Student: What is the target, and where does the binder sit?

Tutor: It is the FAD assembly factor SdhE from Granulosicoccus. The site centres on a tryptophan-bearing helix and the arginine-rich loop after it. Every structure and binding effect here is computed, not measured.

Student: The target sequence is: MNVEAEKLSKLRWRCRRGMRELDQAMRAYLDDHYVAASADEQALFEELQDLQDPDLFKLISGKAKEARYQIILDKMSFTLASRT

The starting binder is: SLNYSLEELKEMVKEMLIRLGLDPDEFFKDMEKIIKEGLKNGKRIREIKDMVFDFMIEKLGSELYGYVDIFHDIFDHLVEIFKNQ

Co-folded model of the target and the binder:
């Protein structure tokens, strides 16, 4: 649990990219989906956090498609749409 | 968004730093050095962020976990200050 808490804190730290759209999407996934996700999906989220901001923005906004990330991108969109 | 000044944010974590036996002035001096030197050496903001996180976890351990957003606000203020130097 403490090792997972440190990891979650680092992921939370890295969610803040300075663009509202990126920050909201990354935080939504981390808050609602990351802990319950499979290890493979967790690793894909971590890869997504390693992308440069322009590349991440294209994926989150739907301007670029990358099949391997799509499960995470869909969960971001669903979670943001369900928050009102 | 940064609703608090840098000084207000530093004050929010000062008691916790002292409780851990740290000198707040030295703690922030060390954090500022990482950021200032990283920017001077042309490091990406993301790389500097990772270096600052590693510094904070080393000094604060699990106490960091409740203050991540406050420290990120502090980080953002410091980046803006040192970008302009």
């Amino acid at each position: 649990m403490n090792v997972e808490a440190e990891k979650l804190s680092k992921l939370r730290w890295r969610c803040r990219r300075g663009m509202r759209e990126l920050d909201q999407a990354m935080r939504a996934y981390l808050d609602d989906h990351y802990v319950a996700a499979s290890a493979d999906e967790q690793a894909l989220f971590e890869e997504l956090q390693d992308l440069q901001d322009p590349d991440l923005f294209k994926l989150i906004s739907g301007k670029a498609k990358e099949a391997r990330y799509q499960i995470i991108l869909d969960k971001m969109s669903f979670t943001l749409a369900s928050r009102t | 968004s940064l609703n608090y000044s840098l000084e207000e944010l530093k004050e929010m974590v000062k008691e916790m730093l002292i409780r851990l036996g740290l000198d707040p002035d030295e703690f922030f001096k060390d954090m500022e050095k990482i950021i200032k030197e990283g920017l001077k050496n042309g490091k990406r903001i993301r790389e500097i962020k990772d270096m600052v996180f590693d510094f904070m976890i080393e000094k604060l351990g699990s106490e960091l976990y409740g203050y991540v957003d406050i420290f990120h606000d502090i980080f953002d203020h410091l980046v803006e200050i040192f970008k302009n130097q």

How do they meet?

Tutor: Binder helix 3 (K49, V52, F53, M56) and helix 4 (V68, H72, F75) surround target W13. Binder D69, D73 and D76 form salt bridges with target R16.

Student: The first trial mutates the binder with D50Y+D73Q. Good or bad for predicted binding?

Tutor: Very bad. Binder D50 and D73 pair with target R14 and R16, and with both neutralised, no reliable complex emerges. This basic patch probably needs acidic partners.

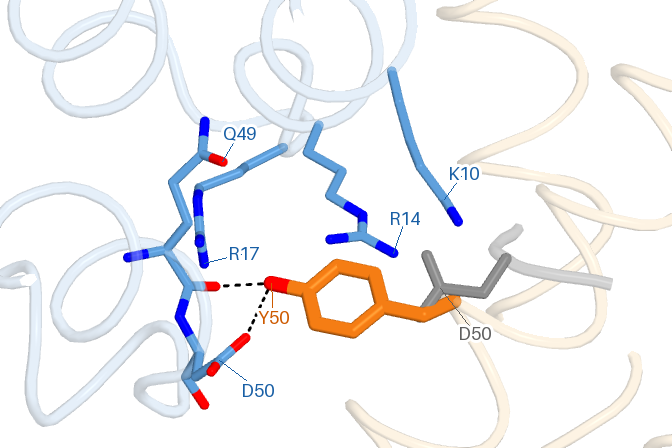
D50Y near target K10, R14 and R17, with the old side chain gray, the new one orange and target residues blue. Dashes in these pictures mark polar contacts in a single prediction; a bond that most other predictions lack is treated as absent in the text.

Student: Does R46N+I57L+H72Y reduce predicted affinity?

Tutor: No, it raises it, and this becomes the current lead. N46 gives up backbone hydrogen bonds to target D50 and L51 but removes a positive charge beside R17. L57 still touches target E6. Y72 keeps target W13 and R16 and reaches G18, moving its hydrogen bond to that backbone. Less repulsion and longer reach may both help.

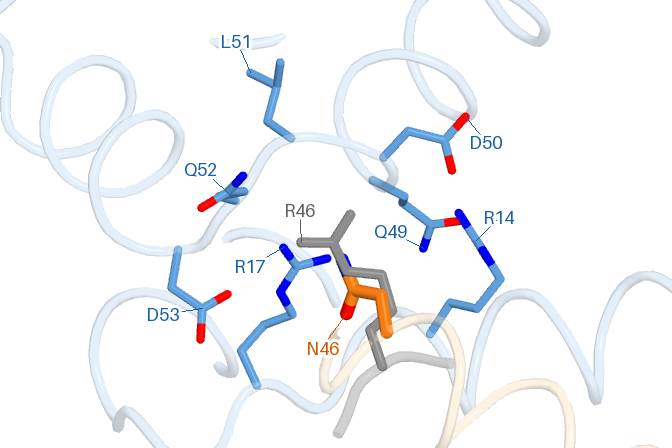
R46N near target R17, D50 and L51.

Student: What verdict do the predictions give K49E+F53W+M56F+F75R?

Tutor: Unfavourable; binding drops sharply, with no dependable placement. All four positions touch target W13, and K49 also hydrogen-bonds to the W13 and R16 backbone. Altered charge and bulk may disrupt this pocket.

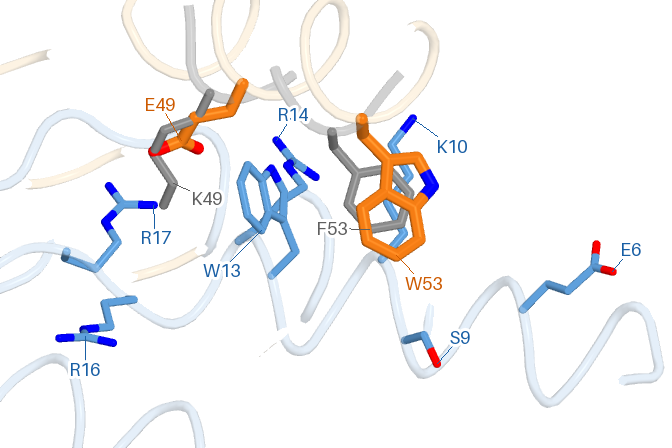
K49E and F53W around target K10, W13 and R16.

Student: Is K49V+F53Y+V68E+D69Q good or bad for modelled binding?

Tutor: Very bad, and the bound position becomes uncertain. Valine cannot make lysine's side-chain hydrogen bonds, E68 puts charge where valine meets target W13, and Q69 lacks the charge that pairs with target R12, R16 and R27. Any could contribute.

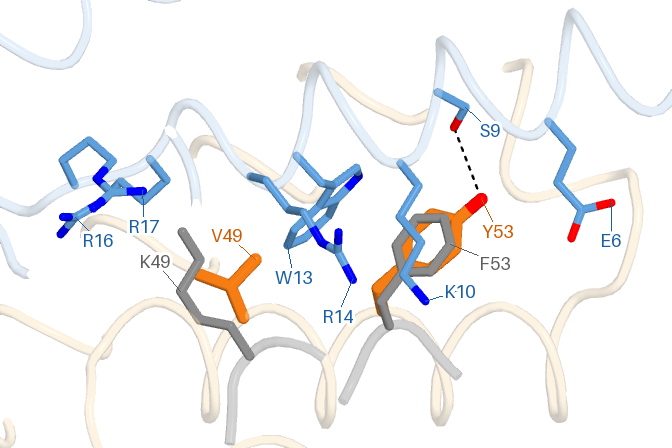
F53Y and K49V around target K10, W13 and R16.

Student: Does N46E+K49V lower expected affinity?

Tutor: Yes, greatly, leaving no convincing complex. N46 only grazes the target, whereas K49 grips its backbone, so losing lysine is the likelier cause, though E46 might also repel target D50.

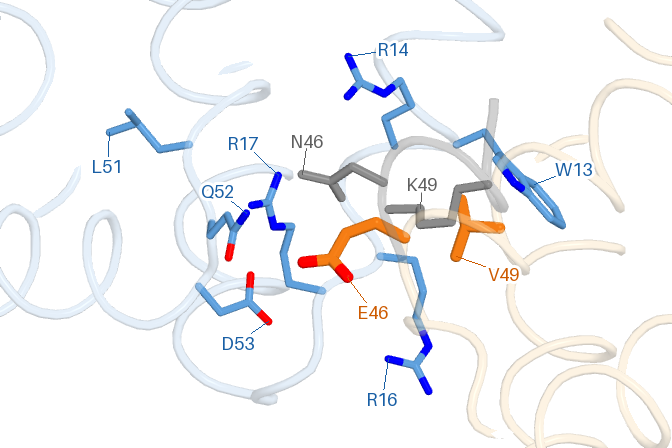
K49V+N46E near target W13, R16 and L51.

Student: What is the computed verdict on K49P+F53W+Y65Q+D69A?

Tutor: Strongly unfavourable, with no trustworthy arrangement. Proline may distort helix 3, alanine cannot keep D69's salt bridges, and glutamine replaces the ring lying against target A5, E6 and S9.

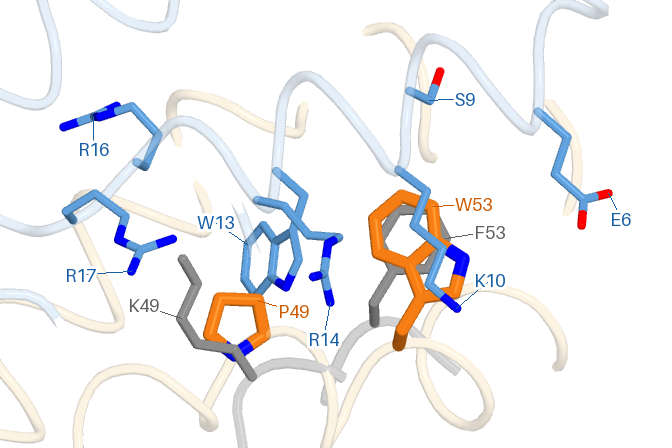
K49P and F53W, overlaid on the earlier design's pose, near target K10, W13 and R16.

Student: Good or bad for predicted binding: K49L+F71L+Y72F+F75L?

Tutor: Very bad; the binder has no clear placement. L49 and F72 lack the polar tips that can bond to the target backbone, while L71 and L75 remove rings near target W13. Hydrophobicity alone seems insufficient.

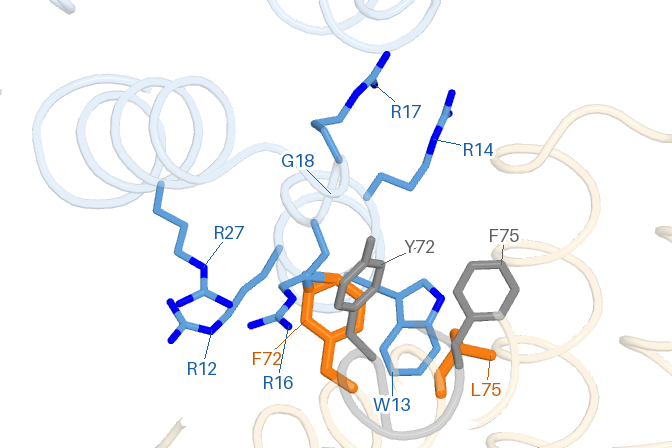
Y72F and F75L near target W13, R16 and G18.

Student: Does I45K+F53W reduce modelled affinity?

Tutor: No, it raises it, and both mutations join the current lead. W53 covers target S9, K10 and W13 as phenylalanine does, perhaps more fully. K45 brushes target R17, where isoleucine has no lasting contact, and binder D50 switches from target R14 to K10. The earlier losses involving F53W therefore probably reflect its companions.

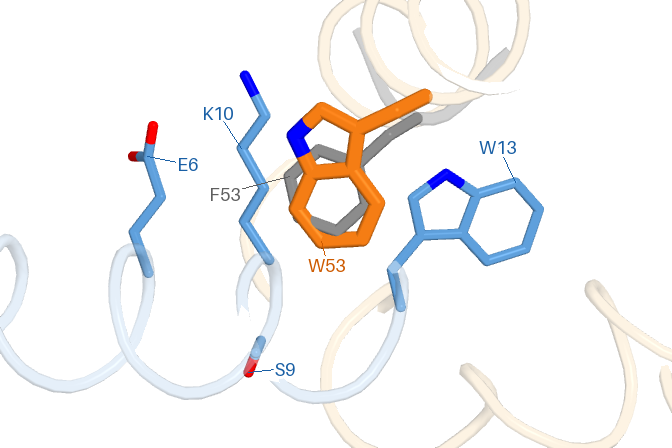
F53W against target S9, K10 and W13.

Student: How do the predictions judge W53N+Y65H+D69W?

Tutor: Unfavourably; binding falls steeply, with no reliable fit. Smaller polar residues replace the large rings along the target helix, and a bulky neutral ring replaces the acid serving target R16 and R27. Both packing and charge pairing probably suffer.

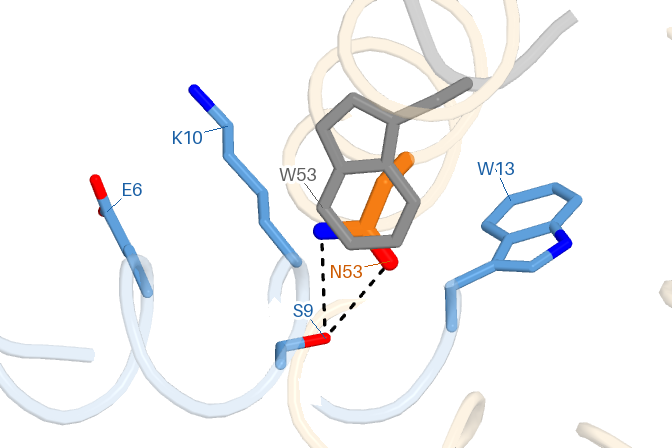
W53N beside target S9, K10 and W13.

Student: Is K49W+Y72S good or bad for expected binding?

Tutor: Very bad, and the complex is uncertain. K49 and Y72 both touch target W13 and hydrogen-bond to the loop after it. Tryptophan lacks lysine's flexible amine, and serine is probably too short.

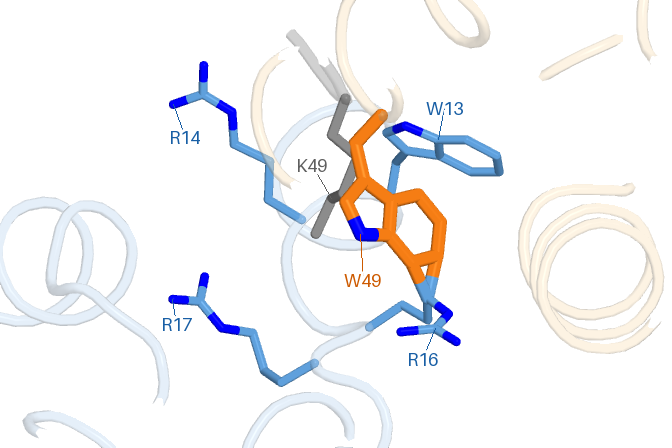
K49W beside target W13, R14 and R16.

Student: Does R44E+N46K+W53F weaken predicted binding?

Tutor: No, it leaves it about the same, and the current lead stays. Binder loop position 44 loses target Q52, and position 46 its bond to the target L51 backbone. F53 keeps tryptophan's partners, while binder L64 and Y65 gain contacts along the target helix, possibly compensating.

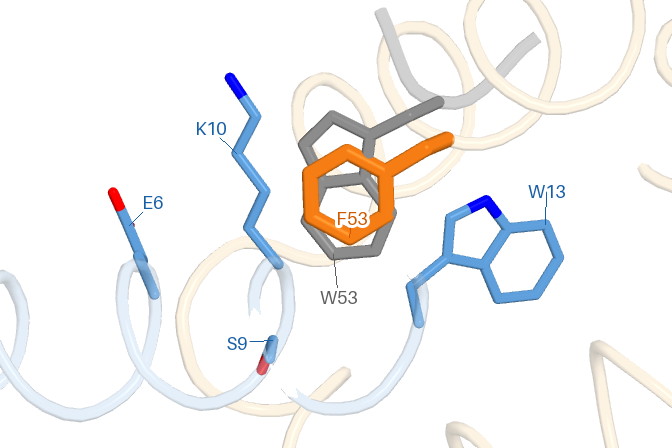
W53F against target S9, K10 and W13.

Student: What is the modelled verdict on K45E+L57N?

Tutor: Unfavourable; binding goes far down. N57 trades nonpolar contact with target E6 for a hydrogen bond, and both E45 and Y72 lose touch with target R17. The new bond may not repay the lost packing.

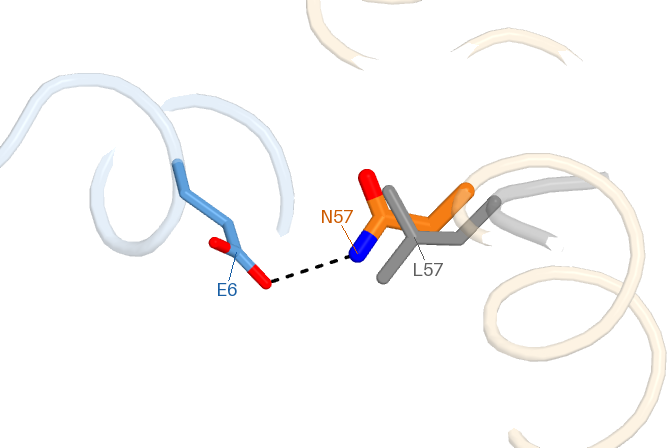
L57N beside target E6.

Student: Good or bad for computed binding: L57K+Y72M?

Tutor: Very bad, although K57 adds a salt bridge to target E6. M72 still meets target W13 and R16 but loses tyrosine's bonds to the R17 and G18 backbone, and binder D69 loses its bridge to R16. These losses may outweigh the gains.

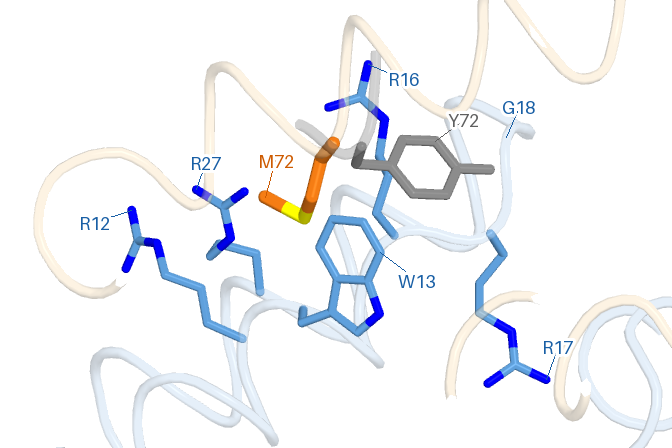
Y72M near target W13, R16, R17 and G18.

Student: Does Y72W+F75N reduce predicted affinity?

Tutor: Yes, severely. W72 touches the same residues as tyrosine but bonds to the backbone of target R16 instead of R17 and G18. N75 still contacts target W13, though a small amide probably shelters it less well than phenylalanine.

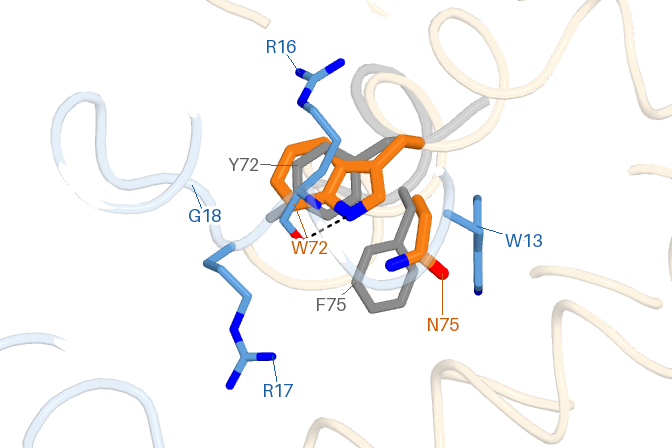
Y72W+F75N around target W13, R16 and G18.

Student: What verdict would you give N46H+D73W?

Tutor: Unfavourable; predicted binding drops a long way. H46 bonds to target R14 instead of the L51 backbone, and W73 merely skims target R16. Losing D73's salt bridge is a plausible cause, as in the first trial, but neither isolates it.

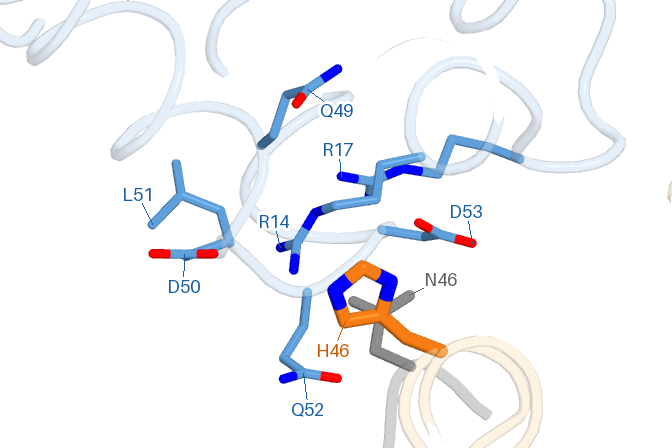
N46H near target R14, R17 and L51.

Student: Is K49R+W53Y+Y65K good or bad for modelled binding?

Tutor: Very bad, with no credible docking. Arginine keeps the charge but may not fit lysine's place against the target backbone. Shrinking W53 and removing Y65's ring could also loosen contact around target S9.

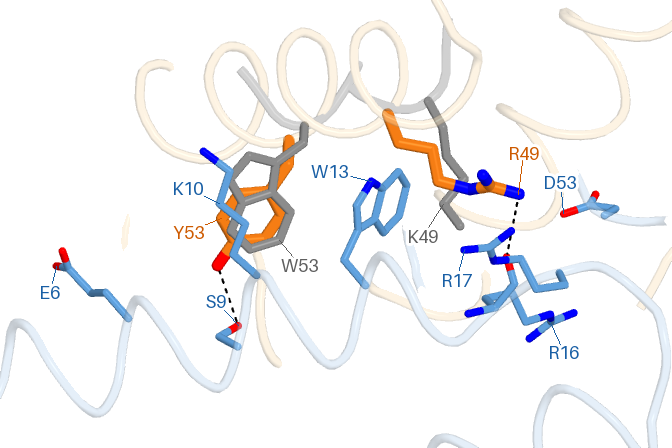
K49R and W53Y near target S9, W13 and R16.

Student: Does K14R+E37D+R44T+E63D lower expected affinity?

Tutor: No, it raises it, making this the current lead. Binder positions 14, 37 and 63, in helices 1, 2 and 4, make no lasting target contact before or after. T44 touches target Q52 more lightly than arginine does. The contacts do not explain this gain.

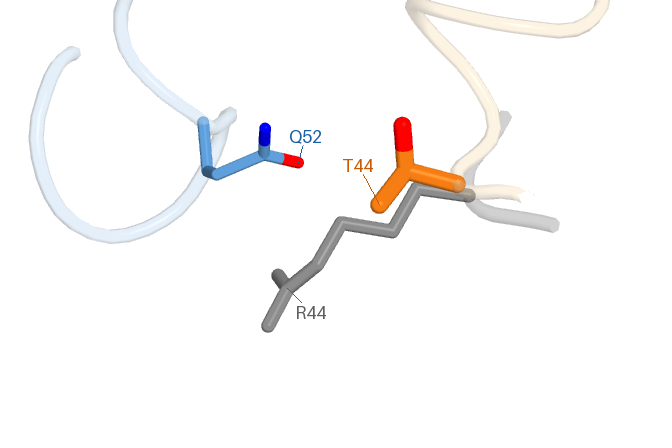
R44T beside target Q52.

Student: Which design is best overall?

Tutor: The one carrying R46N+I57L+H72Y, I45K+F53W and K14R+E37D+R44T+E63D, predicted to bind far better than the start: SLNYSLEELKEMVREMLIRLGLDPDEFFKDMEKIIKDGLKNGKTKNEIKDMVWDFMLEKLGSDLYGYVDIFYDIFDHLVEIFKNQ

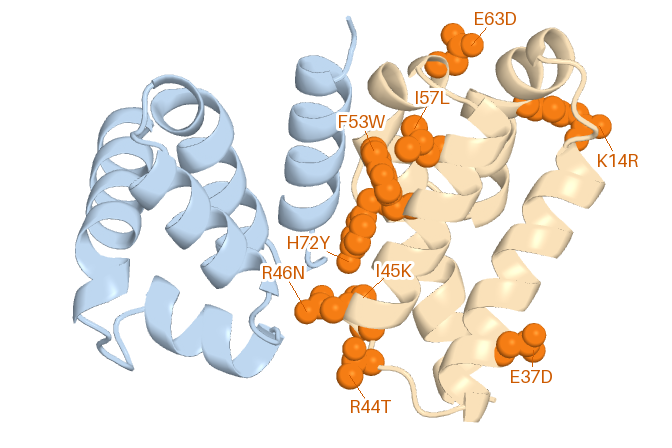
The final complex, with the target pale blue, the binder pale orange and side chains differing from the start as orange spheres.

Student: What does this target want from a binder?

Tutor: The predictions favour a hydrophobic pocket for target W13, built from binder V52, W53, M56, V68 and F75, with phenylalanine also workable at 53. They favour K49 and Y72 for hydrogen bonds to the target backbone, L57 and Y65 along its helix, and acids at binder 50, 69 and 73 facing target K10, R12, R16 and R27.

They argue against removing those acids, putting polar residues in the pocket, or replacing K49 or Y72, even with similar side chains. Because the mutations come in groups, each single-position preference remains an inference.